Editing a helical minibinder against a transglycosylase SLT domain

Target sequence: MGSYYPVNRDDAVRKVREYVSVSALTDIGITQINWRWNGSNYVSDPAELLDVDKNIEVSAKVLCRAIELSPNDIAQAIGNYHTPNPALKNKAKEYGESVLLIWKRLKENEQ

Starting binder sequence: RIRRLLRKYLRGEELSEDEFFELAFDIIITFGYRRQVRRVLRALAEGGDPEEAAERLRALRRARRRLKRAVREMFQ

Structure prediction before any mutation:
Amino acid sequence: MGSYYPVNRDDAVRKVREYVSVSALTDIGITQINWRWNGSNYVSDPAELLDVDKNIEVSAKVLCRAIELSPNDIAQAIGNYHTPNPALKNKAKEYGESVLLIWKRLKENEQ
Amino acid sequence: RIRRLLRKYLRGEELSEDEFFELAFDIIITFGYRRQVRRVLRALAEGGDPEEAAERLRALRRARRRLKRAVREMFQ
């Protein structure tokens, strides 16, 4: 379930396929794309998301969709990106609200 | 620019569709980046290789910039 940053490409491909076979909720690549809810909508092979260019392309599409789903609620948009499972929409918003509080404190401390 | 948009949102003022989108994606990208940086630093503190950690931090910084650019290009 955790993040994986591979040492070499062949090992990374094998490990990512293994992790996805055990849990579709595996987060993949440089931007940590969730396979079940996000990555599988854009690529057929999860190993494609190990490529930095592809990972960023897919992540941008995922991010734009999350924001479009909640056009006037930033907390919900943040939560939708983090927790894309629609059954957990309320938990996602709680997460987004906590992120906004943390982000506000970080910006205040950047003086 | 982002601080002004955040203050506007927190005061309850309406944001245009473009303003809302800009604020939301900056927060999401920045928070995701900071979370991944914390994971690298935690691994380093637990005995990880400092040179590997430095390389990963550089890669994360580059990925954050590229993601911001890609999203902005989709909404030009």

The target was a transglycosylase SLT domain-containing protein from Enterobacterales, possibly a single domain of it. The site included nonpolar helical residues such as target I56, L63, I74, I78 and W103, charged ones such as D53, K104 and K107, and a loop carrying I30, T31 and Q32. The binder had 76 residues in three helices. Each variant was made from the best design so far, called the template. All structures and binding outcomes here are predictions, with no experimental measurements behind them.

The first variant combined A24P in binder helix 2 with R56V and A63E in helix 3. The starting design could not be placed reliably on the target, so the old residues had no assignable partners. The predicted consequence of these edits was worse binding, and they were dropped. Placement remained uncertain. Proline lacks the backbone NH that a helix uses for hydrogen bonding, which makes A24P a plausible cause, though it was not tested alone.

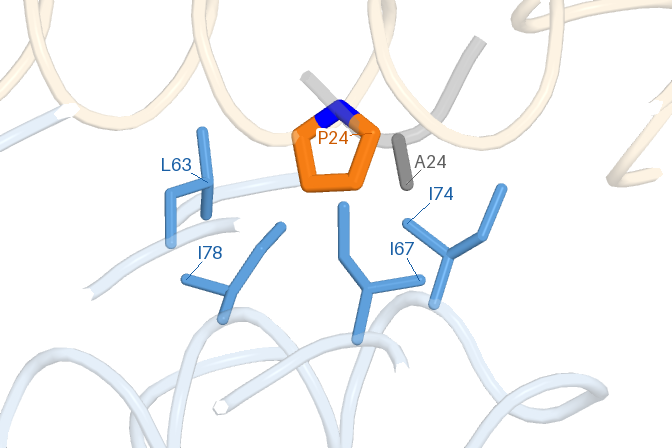
A24P is shown with target L63, I67, I74 and I78, with the old side chain in gray, the new one in orange and target residues in blue. In every panel, a dashed line is a polar contact in that particular model; some don't hold up in repeat predictions, and the text doesn't count them.

Next came F20Y, F21M and Q36I, all at helix 2 positions without defined contacts. The model suggested that they did not appreciably affect recognition of the target. The binder still had no settled position, and the starting design remained the template.

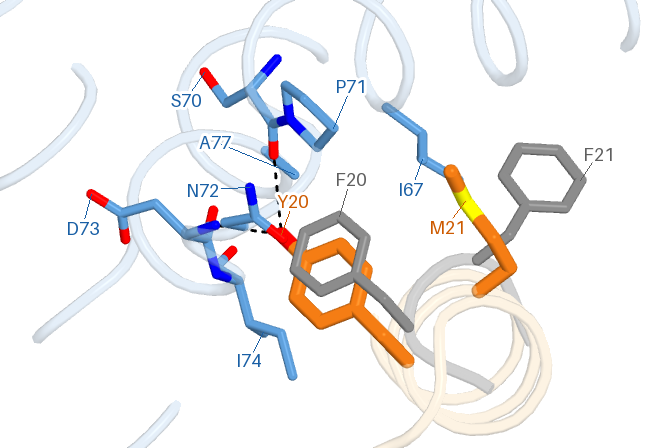
F20Y and F21M are shown with target I67, N72, D73, I74 and A77.

Y9W enlarged an aromatic residue in helix 1 that had no known partner. Introduced into the template, it produced no net change in predicted binding and was not kept. The larger ring brought no convincing docking arrangement.

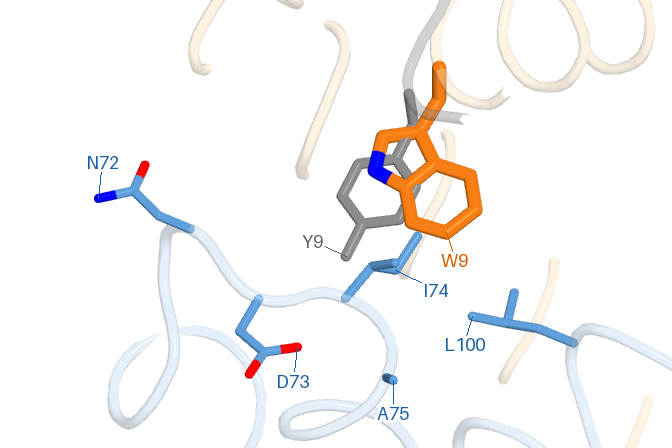
Y9W is shown with target N72, D73, I74, A75 and L100.

R3K in helix 1 was tried with R34M and R35Y in helix 2, replacing arginines whose contacts were likewise undefined. Binding held steady, per the model. Trading some positive charge for nonpolar and aromatic surface left the complex unresolved, and the template stood.

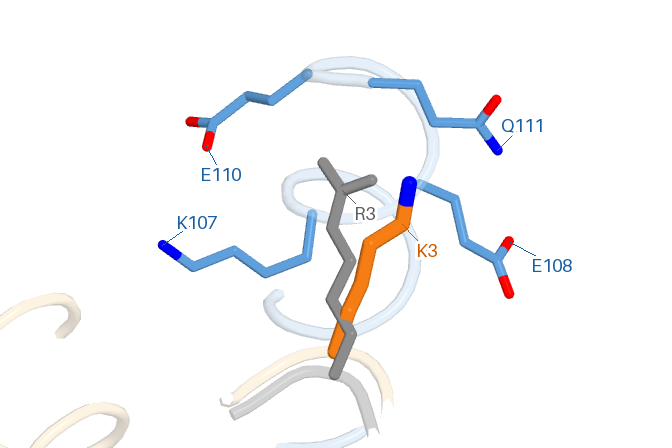
R3K is shown with target K107, E108, E110 and Q111.

R56K exchanged one positive side chain for another in helix 3, again with no partner established. Predicted binding held, and the edit was set aside. There was still no dependable interface to interpret.

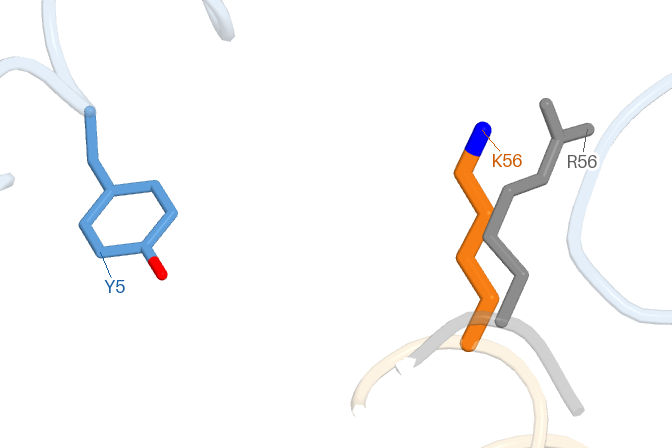
R56K is shown with target Y5.

F25M, F31I and G32S replaced two phenylalanines and a glycine in helix 2, none with assignable contacts. The model suggested that these edits enhanced recognition of the target, and the variant became the template. The binder now took up a defined position. Its M25 lay against target S59, A60 and L63, its I31 against target V99, I102 and W103, and its S32 against target T31. The aliphatic side chains may have fitted where rigid rings could not, and replacing glycine may have steadied the helix, but the credit belongs to the edits as a group.

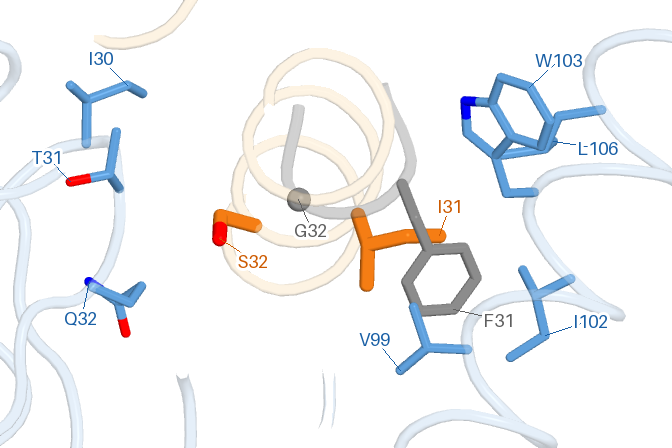
F31I and G32S are shown with target T31, Q32, V99, I102 and W103.

L10E changed a helix 1 leucine that rested against target K104. In the template, it produced a gain in predicted binding and was carried forward. The glutamate formed a salt bridge with that lysine, although binder A24 lost contact with target I74. Leucine can meet only the hydrocarbon stem of a lysine, so pairing with the charged tip probably made better use of this position.

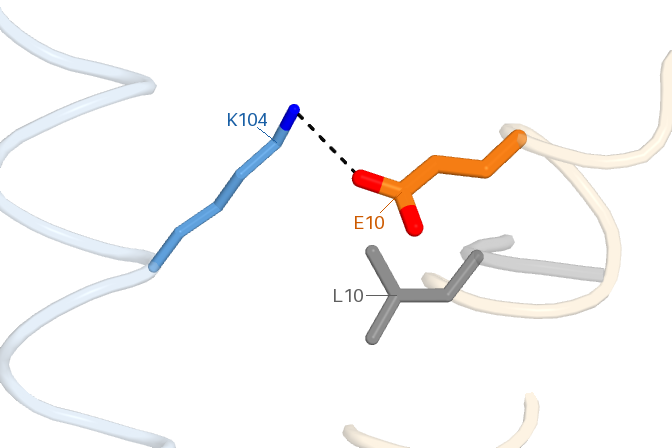
L10E is shown with target K104.

L67A was tried in helix 3, where the leucine touched target I30, T31 and I56. Modelled binding rose, and the alanine joined the template. It still reached target I30 and I56. Meanwhile binder M25, I28 and I29 gained contacts with target S59, T31 and I56, respectively, and binder R56 left target V7. A smaller residue on helix 3 apparently let helix 2 settle closer, a reminder to look beyond the edited side chain.

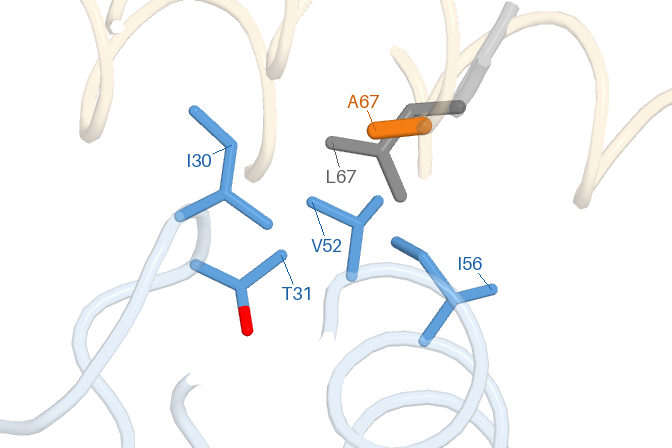
L67A is shown with target I30, T31, V52 and I56.

I27M and I29L altered helix 2, where binder I27 touched target I74, I78 and W103, and binder I29 touched target I56. With this pair, predicted binding held, and neither edit was kept. The methionine added target L100 to the old partners, whereas the leucine only grazed target I30 and T31. Target W103 gained packing from binder D26 but lost it from binder I31. Gains and losses may have cancelled.

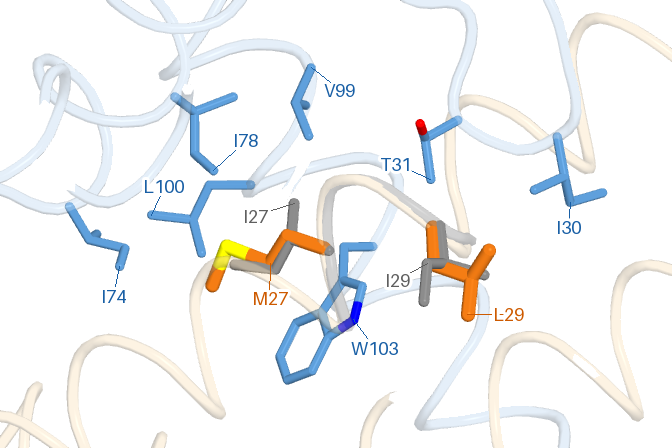
I27M and I29L are shown with target I30, T31, I74, I78, L100 and W103.

S32A came with R56M. Binder S32 lay against target T31 and Q32, hydrogen bonding to the backbone of the former, while binder R56 sat near the similarly charged target K15. The model suggested essentially unchanged recognition, so the template stayed. The alanine kept the packing without the hydrogen bond, the methionine met target Y4, and binder R3 lost its bond to the backbone of target K107. Either those bonds mattered little or the change at binder position 56 offset them.

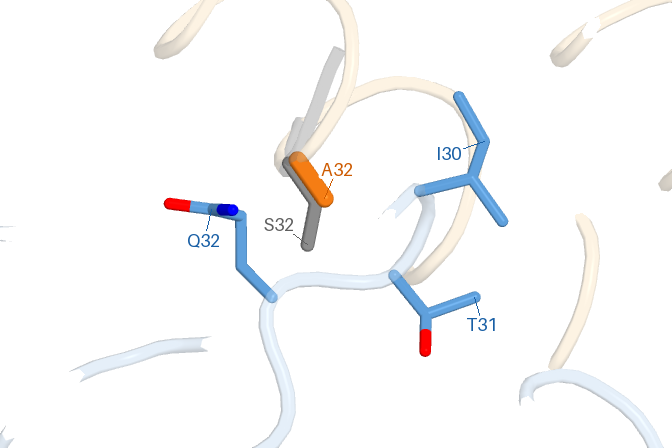
S32A is shown with target I30, T31 and Q32.

A67I enlarged the alanine that touched target I30 and I56. Introduced into the template, it produced a loss in predicted binding and was discarded. Isoleucine had the same partners, but binder I28 and I29 came away from target T31 and I56, and binder Q36 lost its hydrogen bond to target Q32. New contacts with target S3, V7 and I30 evidently did not compensate. Both leucine and isoleucine fared worse than alanine here, suggesting that bulk holds part of helix 2 off the target.

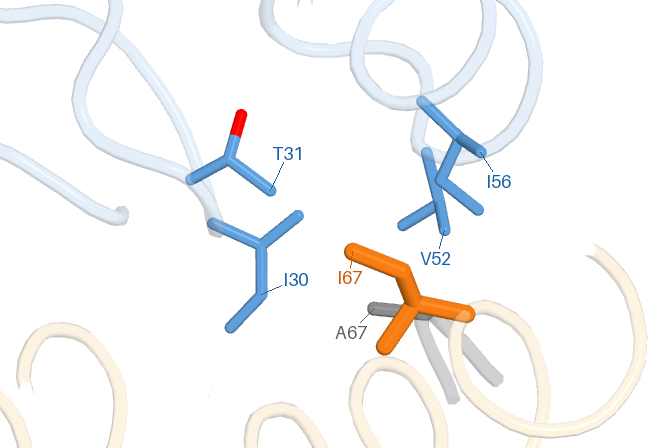
A67I is shown with target I30, T31, V52 and I56.

L6I was tried at a helix 1 leucine lying against target W103 and K104. Computed binding held steady, and leucine was retained. The isoleucine touched target W103 and K107. Binder F20 gained contact with target A77, while binder I2 left target W103 and binder R3 and Y9 lost hydrogen bonds to the target backbone. Helix 1 seemed to tolerate some rearrangement.

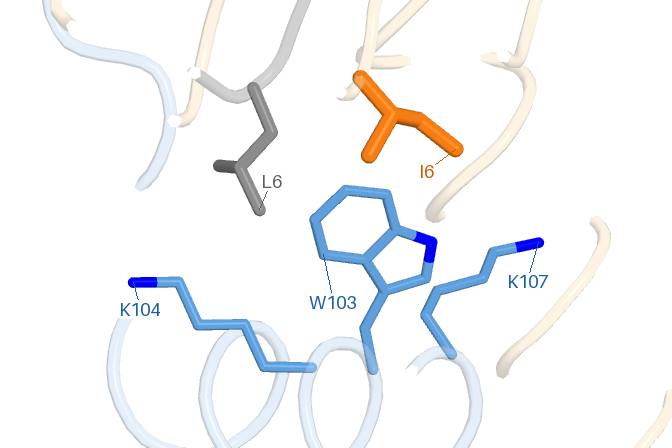
L6I is shown with target W103, K104 and K107.

F21R, M25I and I31E were made together. The phenylalanine had covered target A60, L63, C64 and I67, the methionine target S59, A60 and L63, and the isoleucine target V99, I102 and W103. The predicted consequence was far worse binding, and the variant was rejected. The new arginine only brushed target I67, the new isoleucine kept just target L63, and the glutamate just target V99. The binder shifted, and its D26 lost a hydrogen bond to target W103 and a salt bridge to target K107. Charged groups are costly to strip of water, so placing them on nonpolar patches was the likely problem, though no edit was isolated.

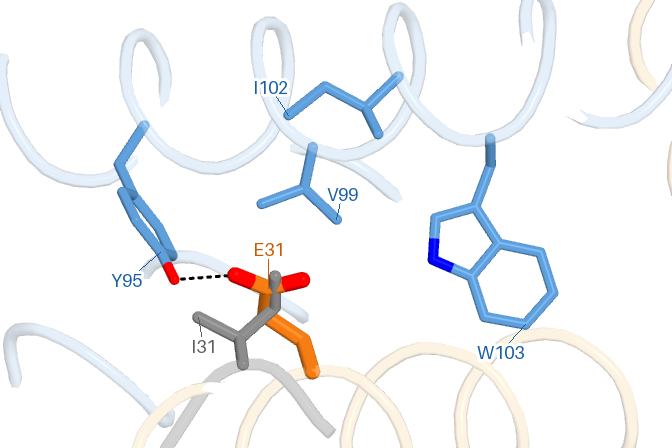
I31E is shown with target Y95, V99, I102 and W103.

M25H, I29M and T30W changed the same methionine, the isoleucine on target I56 and a threonine on target W103. The model suggested that they hindered recognition, and they were not kept. The histidine hydrogen bonded to target S59 and still touched L63, the new methionine scarcely reached target T31 and I56, and the tryptophan spread over target I102, W103 and L106. Binder D26 again lost its links to target W103 and K107. The large ring may have disturbed those links, or histidine may have suited its mostly nonpolar surroundings poorly.

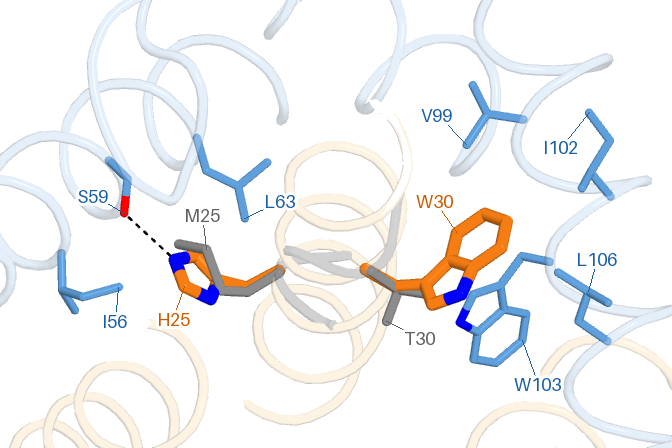
M25H and T30W are shown with target S59, L63, I102, W103 and L106.

E55L replaced a helix 3 glutamate in glancing contact with target N8. Placed in the template, it produced no net change in expected binding and was left out. The leucine rested on target V7, a contact perhaps too peripheral to matter.

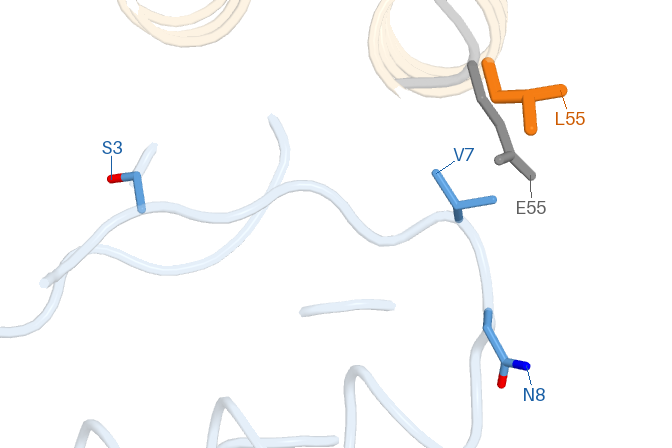
E55L is shown with target S3, V7 and N8.

D18E and L23M were tried in helix 2, where the aspartate had no persistent partner and the leucine touched target I74 and W103. Binding rose, per the model, and this variant became the template. The glutamate also lacked a partner, and the methionine kept those of the leucine. Elsewhere, binder I2 gained target K107, binder Y9 gained target L100 but lost its bond to the backbone of target I74, and binder M25 left target A60. Binder E10 came near the similarly charged target E108. These mixed changes do not clearly explain the gain.

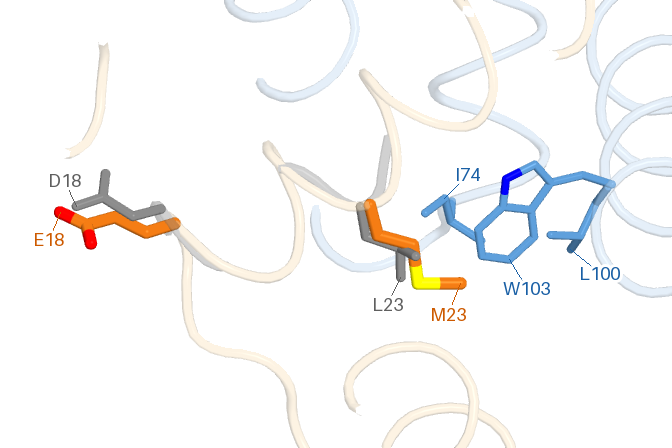
L23M and D18E are shown with target I74, L100 and W103.

R66Y replaced a helix 3 arginine that leaned on target V52 and formed a salt bridge with target D53. With this edit, predicted binding worsened, so arginine stayed. Tyrosine preserved the contact with target V52 but could not pair charges, which probably explains the loss. Binder I29 also left target I56, while binder F21 gained target I67.

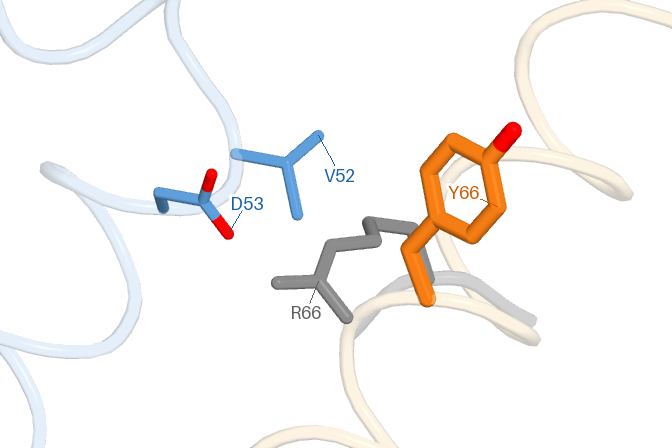
R66Y is shown with target V52 and D53.

F20W was paired with M25E. The phenylalanine had lain across target I67, N72, D73, I74 and A77, and the methionine against target I56 and L63. The model suggested that the pair severely hindered recognition, and the template was unchanged. The tryptophan hydrogen bonded to target N72 but touched only that residue and target I74. The glutamate hydrogen bonded to target S59 and kept target L63, but lost target I56. The new bonds probably could not repay the lost packing and a charge beside nonpolar surface, though the share of each edit is unknown.

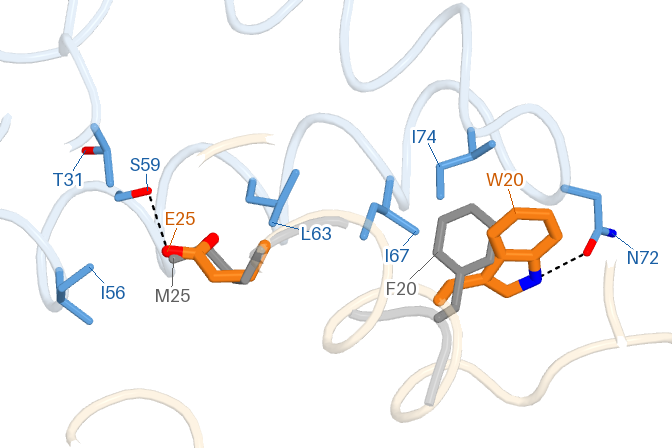
F20W and M25E are shown with target I56, S59, L63, I67, N72 and I74.

The best design overall carried L10E, D18E, L23M, F25M, F31I, G32S and L67A. It was predicted to bind far better than the start, with a confidently modelled interface.

Final binder sequence: RIRRLLRKYERGEELSEEEFFEMAMDIIITISYRRQVRRVLRALAEGGDPEEAAERLRALRRARRRAKRAVREMFQ

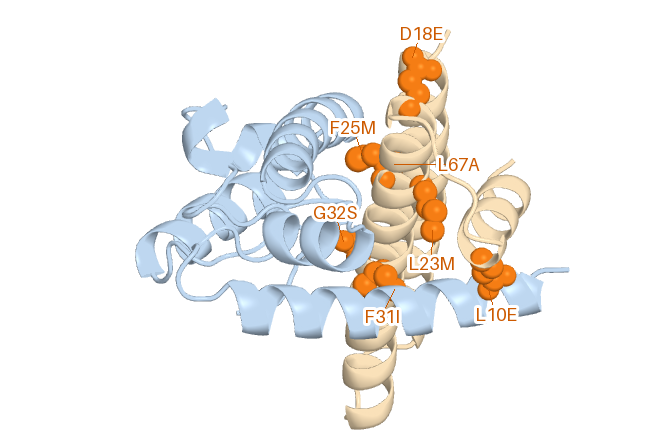
The whole final complex is shown with the target in pale blue, the binder in pale orange and the side chains that differ from the start as orange spheres.

For this target, the predictions favor a binder whose helix 2 presents a broad nonpolar face. Binder F20 and F21 covered the region around target L63, I67 and I74, while binder M23, A24, I27 and I28 gathered around target I74 and I78. Methionine at binder position 25 faced target I56 and L63, and isoleucine at 31 faced target V99, I102 and W103. These two arrived together with the small serine at 32, so the evidence supports them as a set. On helix 3, single edits favored alanine at 67, against target I30 and I56.

Around that core, the predictions favor complementary charges: arginine at binder position 66 for target D53 and probably aspartate at 26 for target K107, although the latter was never edited. Glutamate was preferred to leucine at binder position 10, but its salt bridge to target K104 was not evident in the final complex. The predictions argue against bulk at binder position 67 and against losing the positive charge at 66. Less certainly, since the edits came in groups, they argue against proline within helix 2, tryptophan at 20 or 30, and charged or polar side chains at 21, 25 and 31, even where these offer a new hydrogen bond.